How does a small protein hold onto a surface that mixes positive charge, aromatic rings and exposed loop backbone? That is the problem posed by this site on a GIY-YIG domain-containing protein from Chloroflexus. The structures here are computed, and every shift in binding is a prediction, not a measurement.

Target sequence: MKLLILTPAMVEHTPDLRTEGTYLLHLWLNHQLTQIAIGRLGRFDFAPGHYYYVGSAFGTGGLAARLRRHIAIEKRFHWHIDYLRPHAEIRTIWAAPGRDRLECRWCKELAKVPELIRPISGFGASDTGCGGHLFFAATAIAESSIRELLLTG

Starting design, a 69-residue minibinder: QIMSKREVRDEFDSVMDVFYEEVEEKEQSLKSFLEFLKEKYPEYYENHYDMFKKLFEEYAKEHDPSLLN

Computed backbone of the complex, before any changes:
């Protein structure tokens, strides 16, 4: 498995993203949010801290189009993460180009990390059966630990 | 050219990524989406019209019902 570690600025300059694959977004929220609507899931509070969101792009637009979508702030909302994005900074993007569908595998590995919780049931899980795709930690998970978890599996 | 239900969902999400980039927000609607699909993805329009329309309608009901006007 090839695993890319990117900043948002690198996405436009990374040719390997011109294909389908699986990704993880690391977002940082520096303040409390209260009663934020997340599509039709309900309204939720978000604690300050670190959010990790797992997604995939297996259509013709690929990882590049999808990641540009997530990086943009001024947009019509489509994904559950879009409701959080205006308030949180994207710190790091992990991407695994390729045909392997890693979403559920990555969510299973993240669920084993004691520091991570799933704050919202069903977040981003409309097309999978593997639970919520959004995880939270008060303190950032070490980048090397994330890398090991995503490569495991 | 029959795609599975999962493949249609993947392509719908991908088409939406491009639709958001190429069609101005004030012009975005079910009507403009179907016109966009016909122009840019004629095979999907011809073979999977009902599913793409249904997915857009479900998306709009969840996120912005004004898209159905």
């Amino acid at each position: 498995m090839k695993l890319l570690i990117l900043t948002p600025a690198m996405v436009e300059h990374t040719p390997d993203l011109r294909t389908e694959g699986t990704y993880l977004l690391h977002l940082w929220l520096n303040h409390q949010l209260t009663q934020i609507a997340i599509g039709r899931l309900g309204r939720f509070d978000f604690a300050p801290g670190h959010y990790y969101y797992v997604g995939s792009a297996f259509g013709t637009g690929g990882l590049a189009a999808r990641l540009r979508r997530h990086i943009a702030i001024e947009k019509r909302f489509h994904w559950h993460i879009d409701y959080l994005r205006p308030h949180a900074e994207i710190r790091t993007i992990w991407a695994a180009p390729g045909r392997d569908r890693l979403e559920c595998r990555w969510c299973k590995e993240l669920a084993k990390v004691p520091e991570l919780i799933r704050p919202i049931s069903g977040f981003g899980a409309s097309d999978t059966g593997c639970g919520g795709h959004l995880f939270f930690a008060a303190t950032a998970i070490a980048e090397s630990s994330i890398r090991e978890l995503l490569l495991t599996g | 050219q029959i795609m599975s239900k999962r493949e249609v969902r993947d392509e719908f999400d991908s088409v939406m990524d491009v639709f958001y980039e190429e069609v101005e927000e004030k012009e975005q609607s079910l009507k403009s989406f179907l016109e966009f699909l016909k122009e840019k993805y004629p095979e999907y329009y011809e073979n999977h019209y009902d599913m793409f329309k249904k997915l857009f309608e479900e998306y709009a009901k969840e996120h912005d019902p004004s898209l159905l006007n």

The binder meets the site mainly through helices 1 and 3. Each trial makes substitutions in the running best, initially the starting design, and is compared with it.

## Trial 1

The binder's Y20, in helix 1, lies against the target's R69, R76 and H78, while E62, in helix 3, touches G39 and R40 and hydrogen-bonds to H80. After Y to K at position 20 and E to K at position 62, is binding up, down or flat?

Prediction: Far down. No reliable pose emerges. The target's arginines may repel the added lysines.

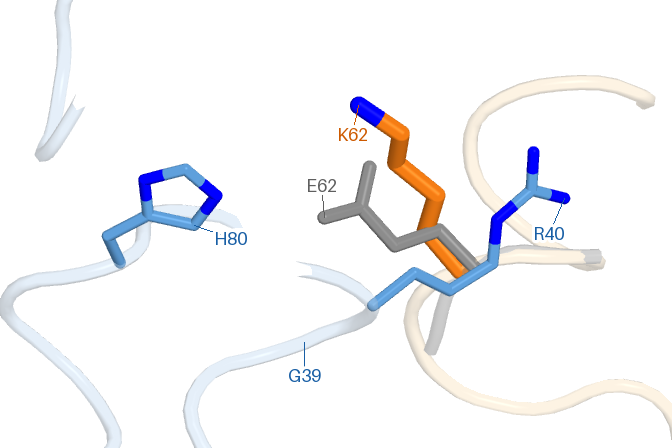
E to K at position 62, overlaid on the earlier pose near G39, R40 and H80, with the old side chain gray, the new orange and target residues blue. Throughout, dashed lines are the polar contacts of just the one model drawn; the discussion ignores those that don't recur across predictions.

## Trial 2

In helix 1, E11 hydrogen-bonds to the target's T60, and D13 to H78. Does E to D at position 11, with D to A at position 13, gain or lose affinity?

Prediction: It loses a great deal, and its placement is uncertain. Shortening both side chains may break those bonds.

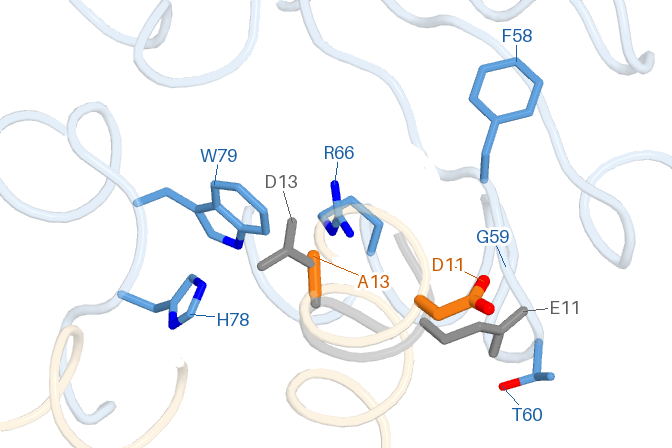
E to D at position 11 and D to A at position 13, near T60, H78 and W79.

## Trial 3

M16 rests on the target's H78, which Y20 also contacts. Do M to V at position 16 and Y to L at position 20 strengthen the binder's hold?

Prediction: Yes, and this becomes the running best. V16 still meets H78, while L20 touches only R76. Smaller side chains may let the helix settle, as the binder's D17 now lies against R69.

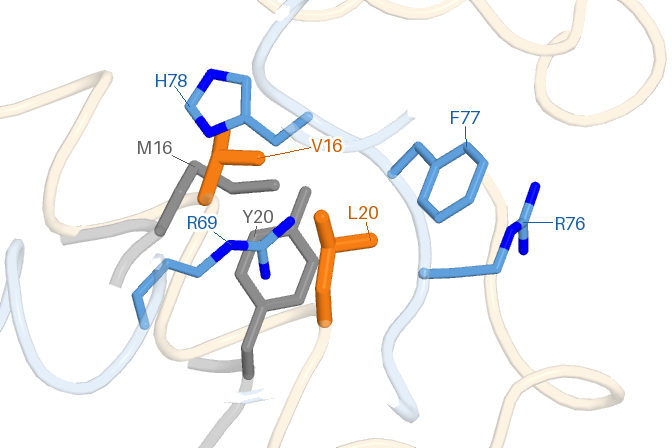
Y to L at position 20 and M to V at position 16, near R69, R76 and H78.

## Trial 4

D17 forms salt bridges with the target's R66 and R69, while K61 only grazes R40. What is the verdict on D to N at position 17 with K to Q at position 61: tighter, looser or the same?

Prediction: Much looser. N17 hydrogen-bonds to R69 and H78 but forms no salt bridge. With Q61 still peripheral, the missing negative charge is the likelier cause.

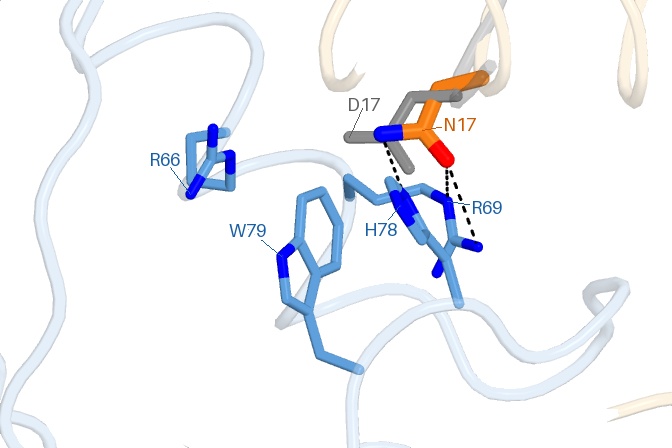
D to N at position 17, near R66, R69 and H78.

## Trial 5

R6, in helix 1, lies against the target's like-charged R101, and E62 bonds with R40 and H80. Against the running best, does R to H at position 6 with E to W at position 62 gain or lose affinity?

Prediction: It loses heavily. H6 makes no lasting contact, and W62 stays on R40 but gives up the salt bridge and the bond to H80. Either substitution could be responsible.

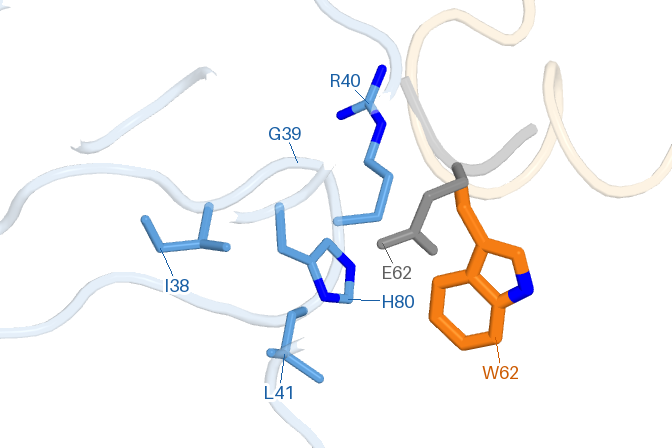
E to W at position 62, near R40 and H80.

## Trial 6

The binder's E11 and S14 both hydrogen-bond to the backbone of the target's T60. Are E to L at position 11 and S to Y at position 14 harmful or helpful?

Prediction: Harmful, apparently. L11 just brushes T60, and Y14 spreads over T60, G61 and A65. New contacts, including some elsewhere, seem not to replace the lost backbone bonds.

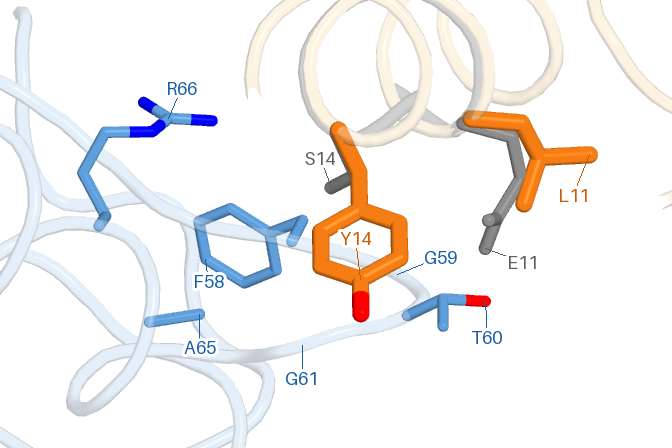
S to Y at position 14 and E to L at position 11, near T60, G61 and A65.

## Trial 7

D17 bridges the target's R66 and R69, and Y59, in helix 3, touches H78 and bonds to F77's backbone. After D to E at position 17 and Y to S at position 59, is binding up, down or flat?

Prediction: Up, giving a new running best. E17 keeps the R66 salt bridge and lies along R66, R69 and W79, while S59 hydrogen-bonds to H78. Longer reach with the same charge may help, as may less bulk beside H78.

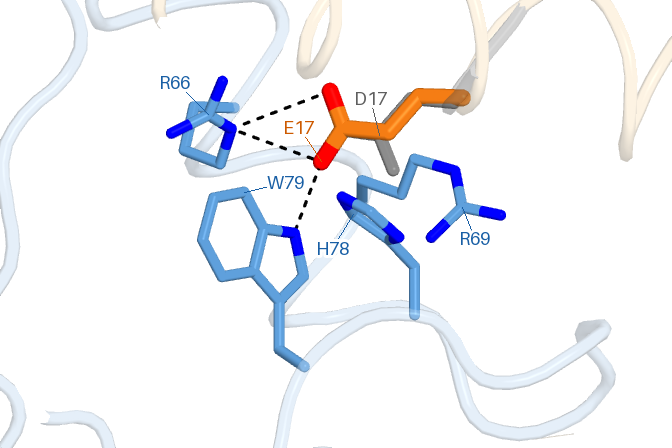
D to E at position 17, near R66, R69 and W79.

## Trial 8

E21, in helix 1, has no stable contact, while H63, in helix 3, hydrogen-bonds to the target's Y83 and H78's backbone. Does E to Y at position 21 with H to N at position 63 gain or lose affinity?

Prediction: It loses affinity. Y21 is also unengaged and N63 keeps both bonds. The binder's E17 packs less on W79, but the contacts offer no clear explanation.

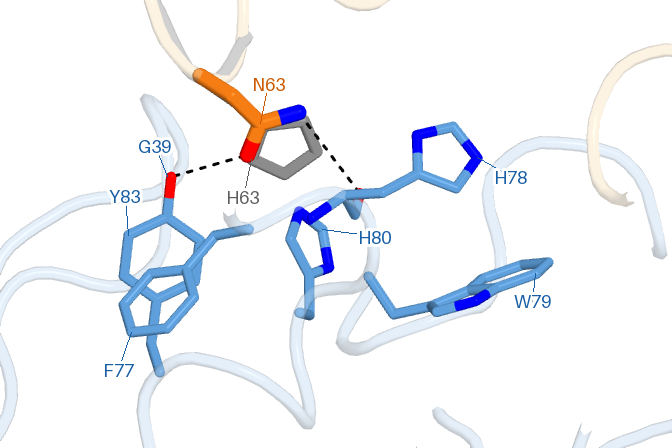
H to N at position 63, near F77, H78 and Y83.

## Trial 9

In helix 1, D10 touches the target's F58 and pairs with R101, and F12 leans on H78. Do D to L at position 10 and F to Y at position 12 strengthen the hold?

Prediction: No, it weakens sharply. L10 retains F58 but cannot form the salt bridge, and Y12 hardly reaches H78. Both losses may matter.

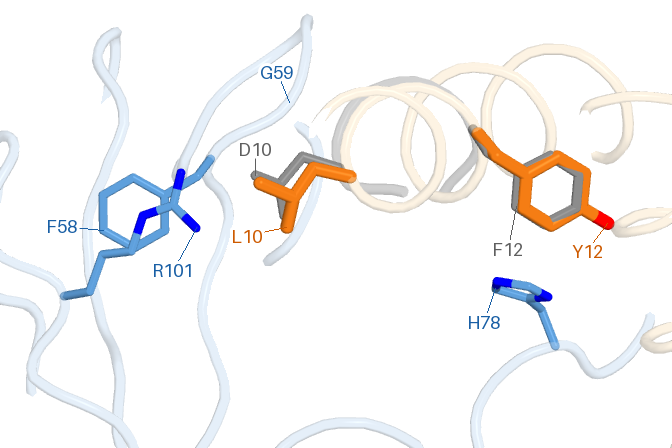
D to L at position 10 and F to Y at position 12, near F58, H78 and R101.

## Trial 10

D13 contacts the target's H78 and W79, and E17 pairs with R66. Is binding tighter, looser or the same with D to E at position 13 and E to T at position 17?

Prediction: Far looser. E13 bonds to both rings, but T17 touches only A65 and W79. Removing the acid from beside the arginines again looks costly.

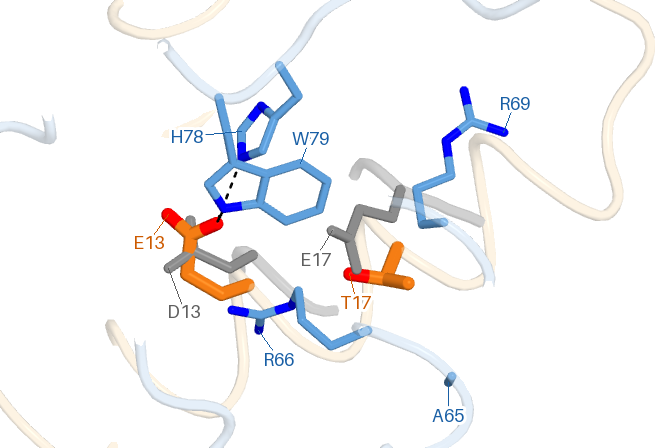
E to T at position 17 and D to E at position 13, near R66, H78 and W79.

## Trial 11

The binder's E62 hydrogen-bonds to the target's H80, and H63 to Y83. Compared with the running best, does E to N at position 62 with H to Y at position 63 gain or lose affinity?

Prediction: It loses substantially. N62 holds R40's backbone and Y63 packs more widely, but the bonds to H80 and Y83 disappear, a plausible cause.

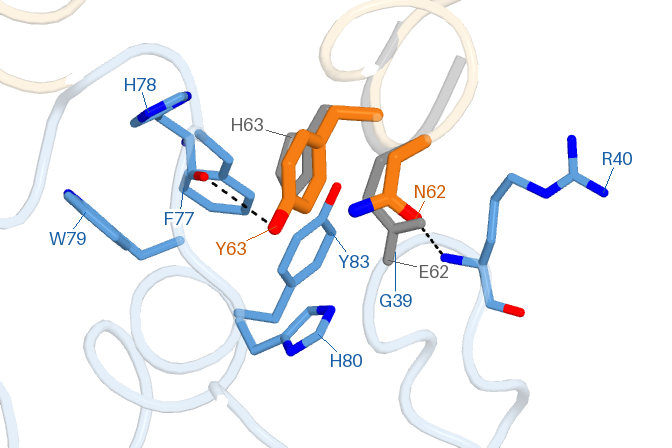
H to Y at position 63 and E to N at position 62, near R40, H80 and Y83.

## Trial 12

E17 contacts the target's R66, R69 and W79, and E25, in a binder loop, pairs with R76. Are E to D at position 17 and E to P at position 25 harmful or helpful?

Prediction: Very harmful, apparently. D17 bridges both arginines but leaves W79, and P25 trades the salt bridge for a backbone bond. This pair alone cannot separate the effects.

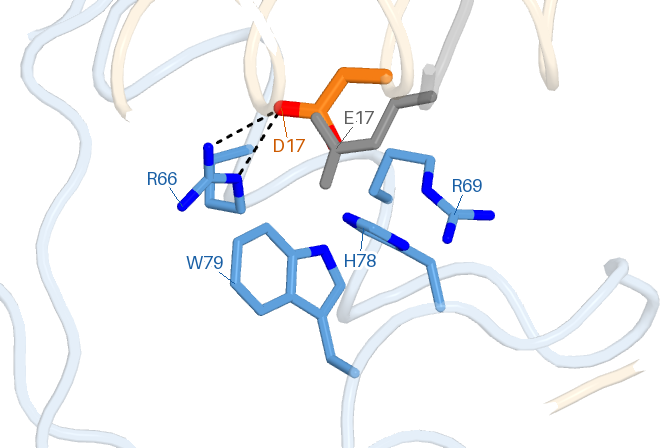
E to D at position 17, near R66, R69 and W79.

## Trial 13

D13 and E17 both touch the target's W79, and D13 also bonds to H78. After D to N at position 13 and E to D at position 17, is binding up, down or flat?

Prediction: Steeply down. N13 preserves its contacts, and D17 reaches both arginines and W79, so the contacts explain little. Aspartate at 17 served earlier designs but may suit this one less well.

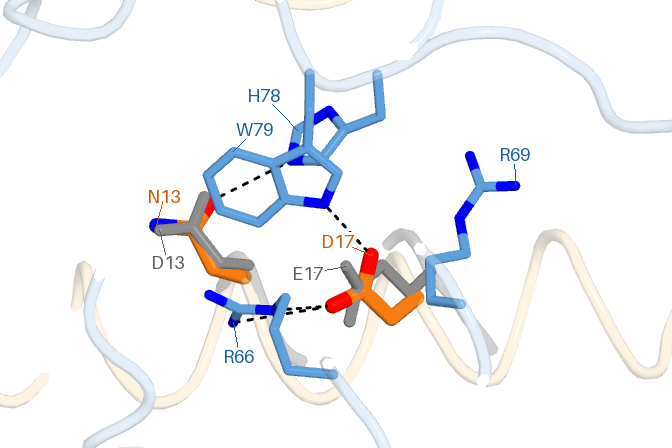
E to D at position 17 and D to N at position 13, near R66, R69, H78 and W79.

## Trial 14

V16 touches the target's H78, while K26, in a binder loop, has no regular partner. Does V to M at position 16 with K to E at position 26 gain or lose affinity?

Prediction: Neither; it is about unchanged, and the running best stays. M16 also meets H78, and E26 remains free. This hints that position 20 mattered more in trial 3.

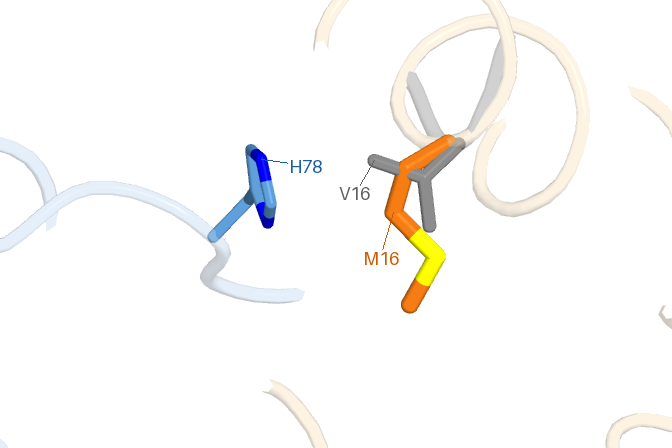
V to M at position 16, beside H78.

## Trial 15

D13 bonds to the target's H78, and L20 rests on R76. Do D to V at position 13 and L to V at position 20 strengthen the hold?

Prediction: No, it becomes far weaker, with no dependable pose. Valine's side chain cannot hydrogen-bond, and its branching suits helices poorly, so either could contribute.

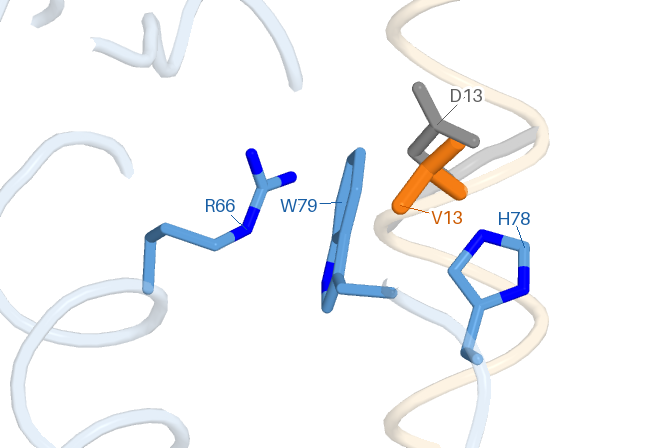
D to V at position 13, overlaid on the earlier pose near R66, H78 and W79.

## Trial 16

The binder's I2, near its N-terminus, makes no consistent contact, and E25 pairs with the target's R76. Is binding tighter, looser or the same with I to K at position 2 and E to P at position 25?

Prediction: About the same, and neither substitution is kept. K2 stays unengaged and P25 only skims R76. That salt bridge seems dispensable, pointing to position 17 in trial 12.

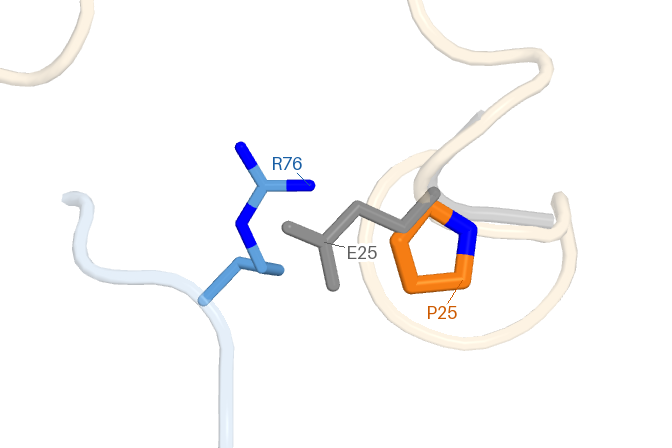
E to P at position 25, beside R76.

## Trial 17

In helix 3, Y44 lightly touches the target's T60, and E62 bonds to H80 and R40's backbone. Against the running best, does Y to Q at position 44 with E to I at position 62 gain or lose affinity?

Prediction: It loses greatly. Q44 has no persistent contact, and I62 touches G39 and R40 without either bond. Losing glutamate's polar end is the likelier cause.

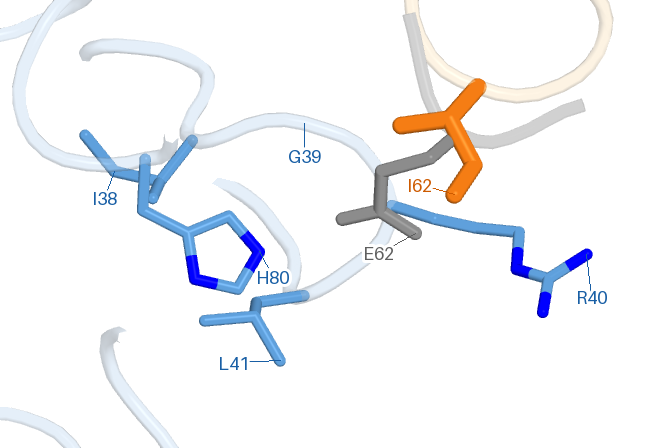
E to I at position 62, near G39, R40 and H80.

## What the target wants

The overall best comes from trial 7 and carries V16, E17, L20 and S59. It is predicted to bind far better than the start, with a confidently modelled interface.

Final sequence: QIMSKREVRDEFDSVVEVFLEEVEEKEQSLKSFLEFLKEKYPEYYENHYDMFKKLFEESAKEHDPSLLN

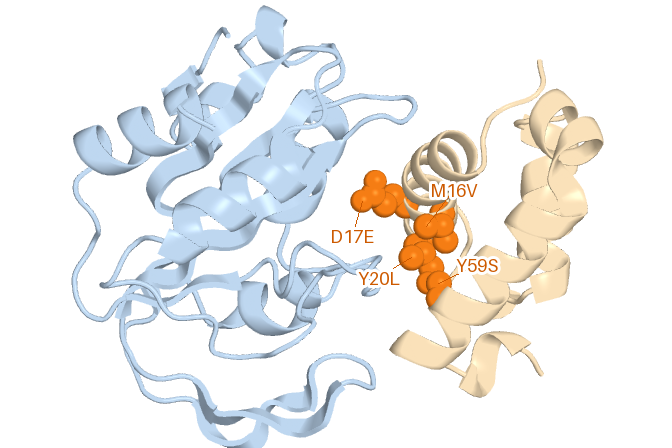
The final complex, target pale blue and binder pale orange, with side chains that differ from the start as orange spheres.

The predictions favor acids facing the target's arginines and histidines: the binder's E17 at R66, E62 between R40 and H80, D10 at R101 and D13 at H78. They also favor hydrogen bonds from the binder's E11 and S14 to the target's T60, and from H63 to Y83 and H78's backbone. Leucine at 20 and serine at 59 belong to the favored pairs, suggesting that modest side chains suit the target's R76 to H78 loop. Binder positions 2, 16, 25 and 26 appear more tolerant.

Because substitutions come in pairs, these single-position lessons are inferences. The predictions argue most consistently against replacing the acids at binder positions 13, 17 and 62, even with a different acid at 13 or 17, and against trading polar bonds for bulk.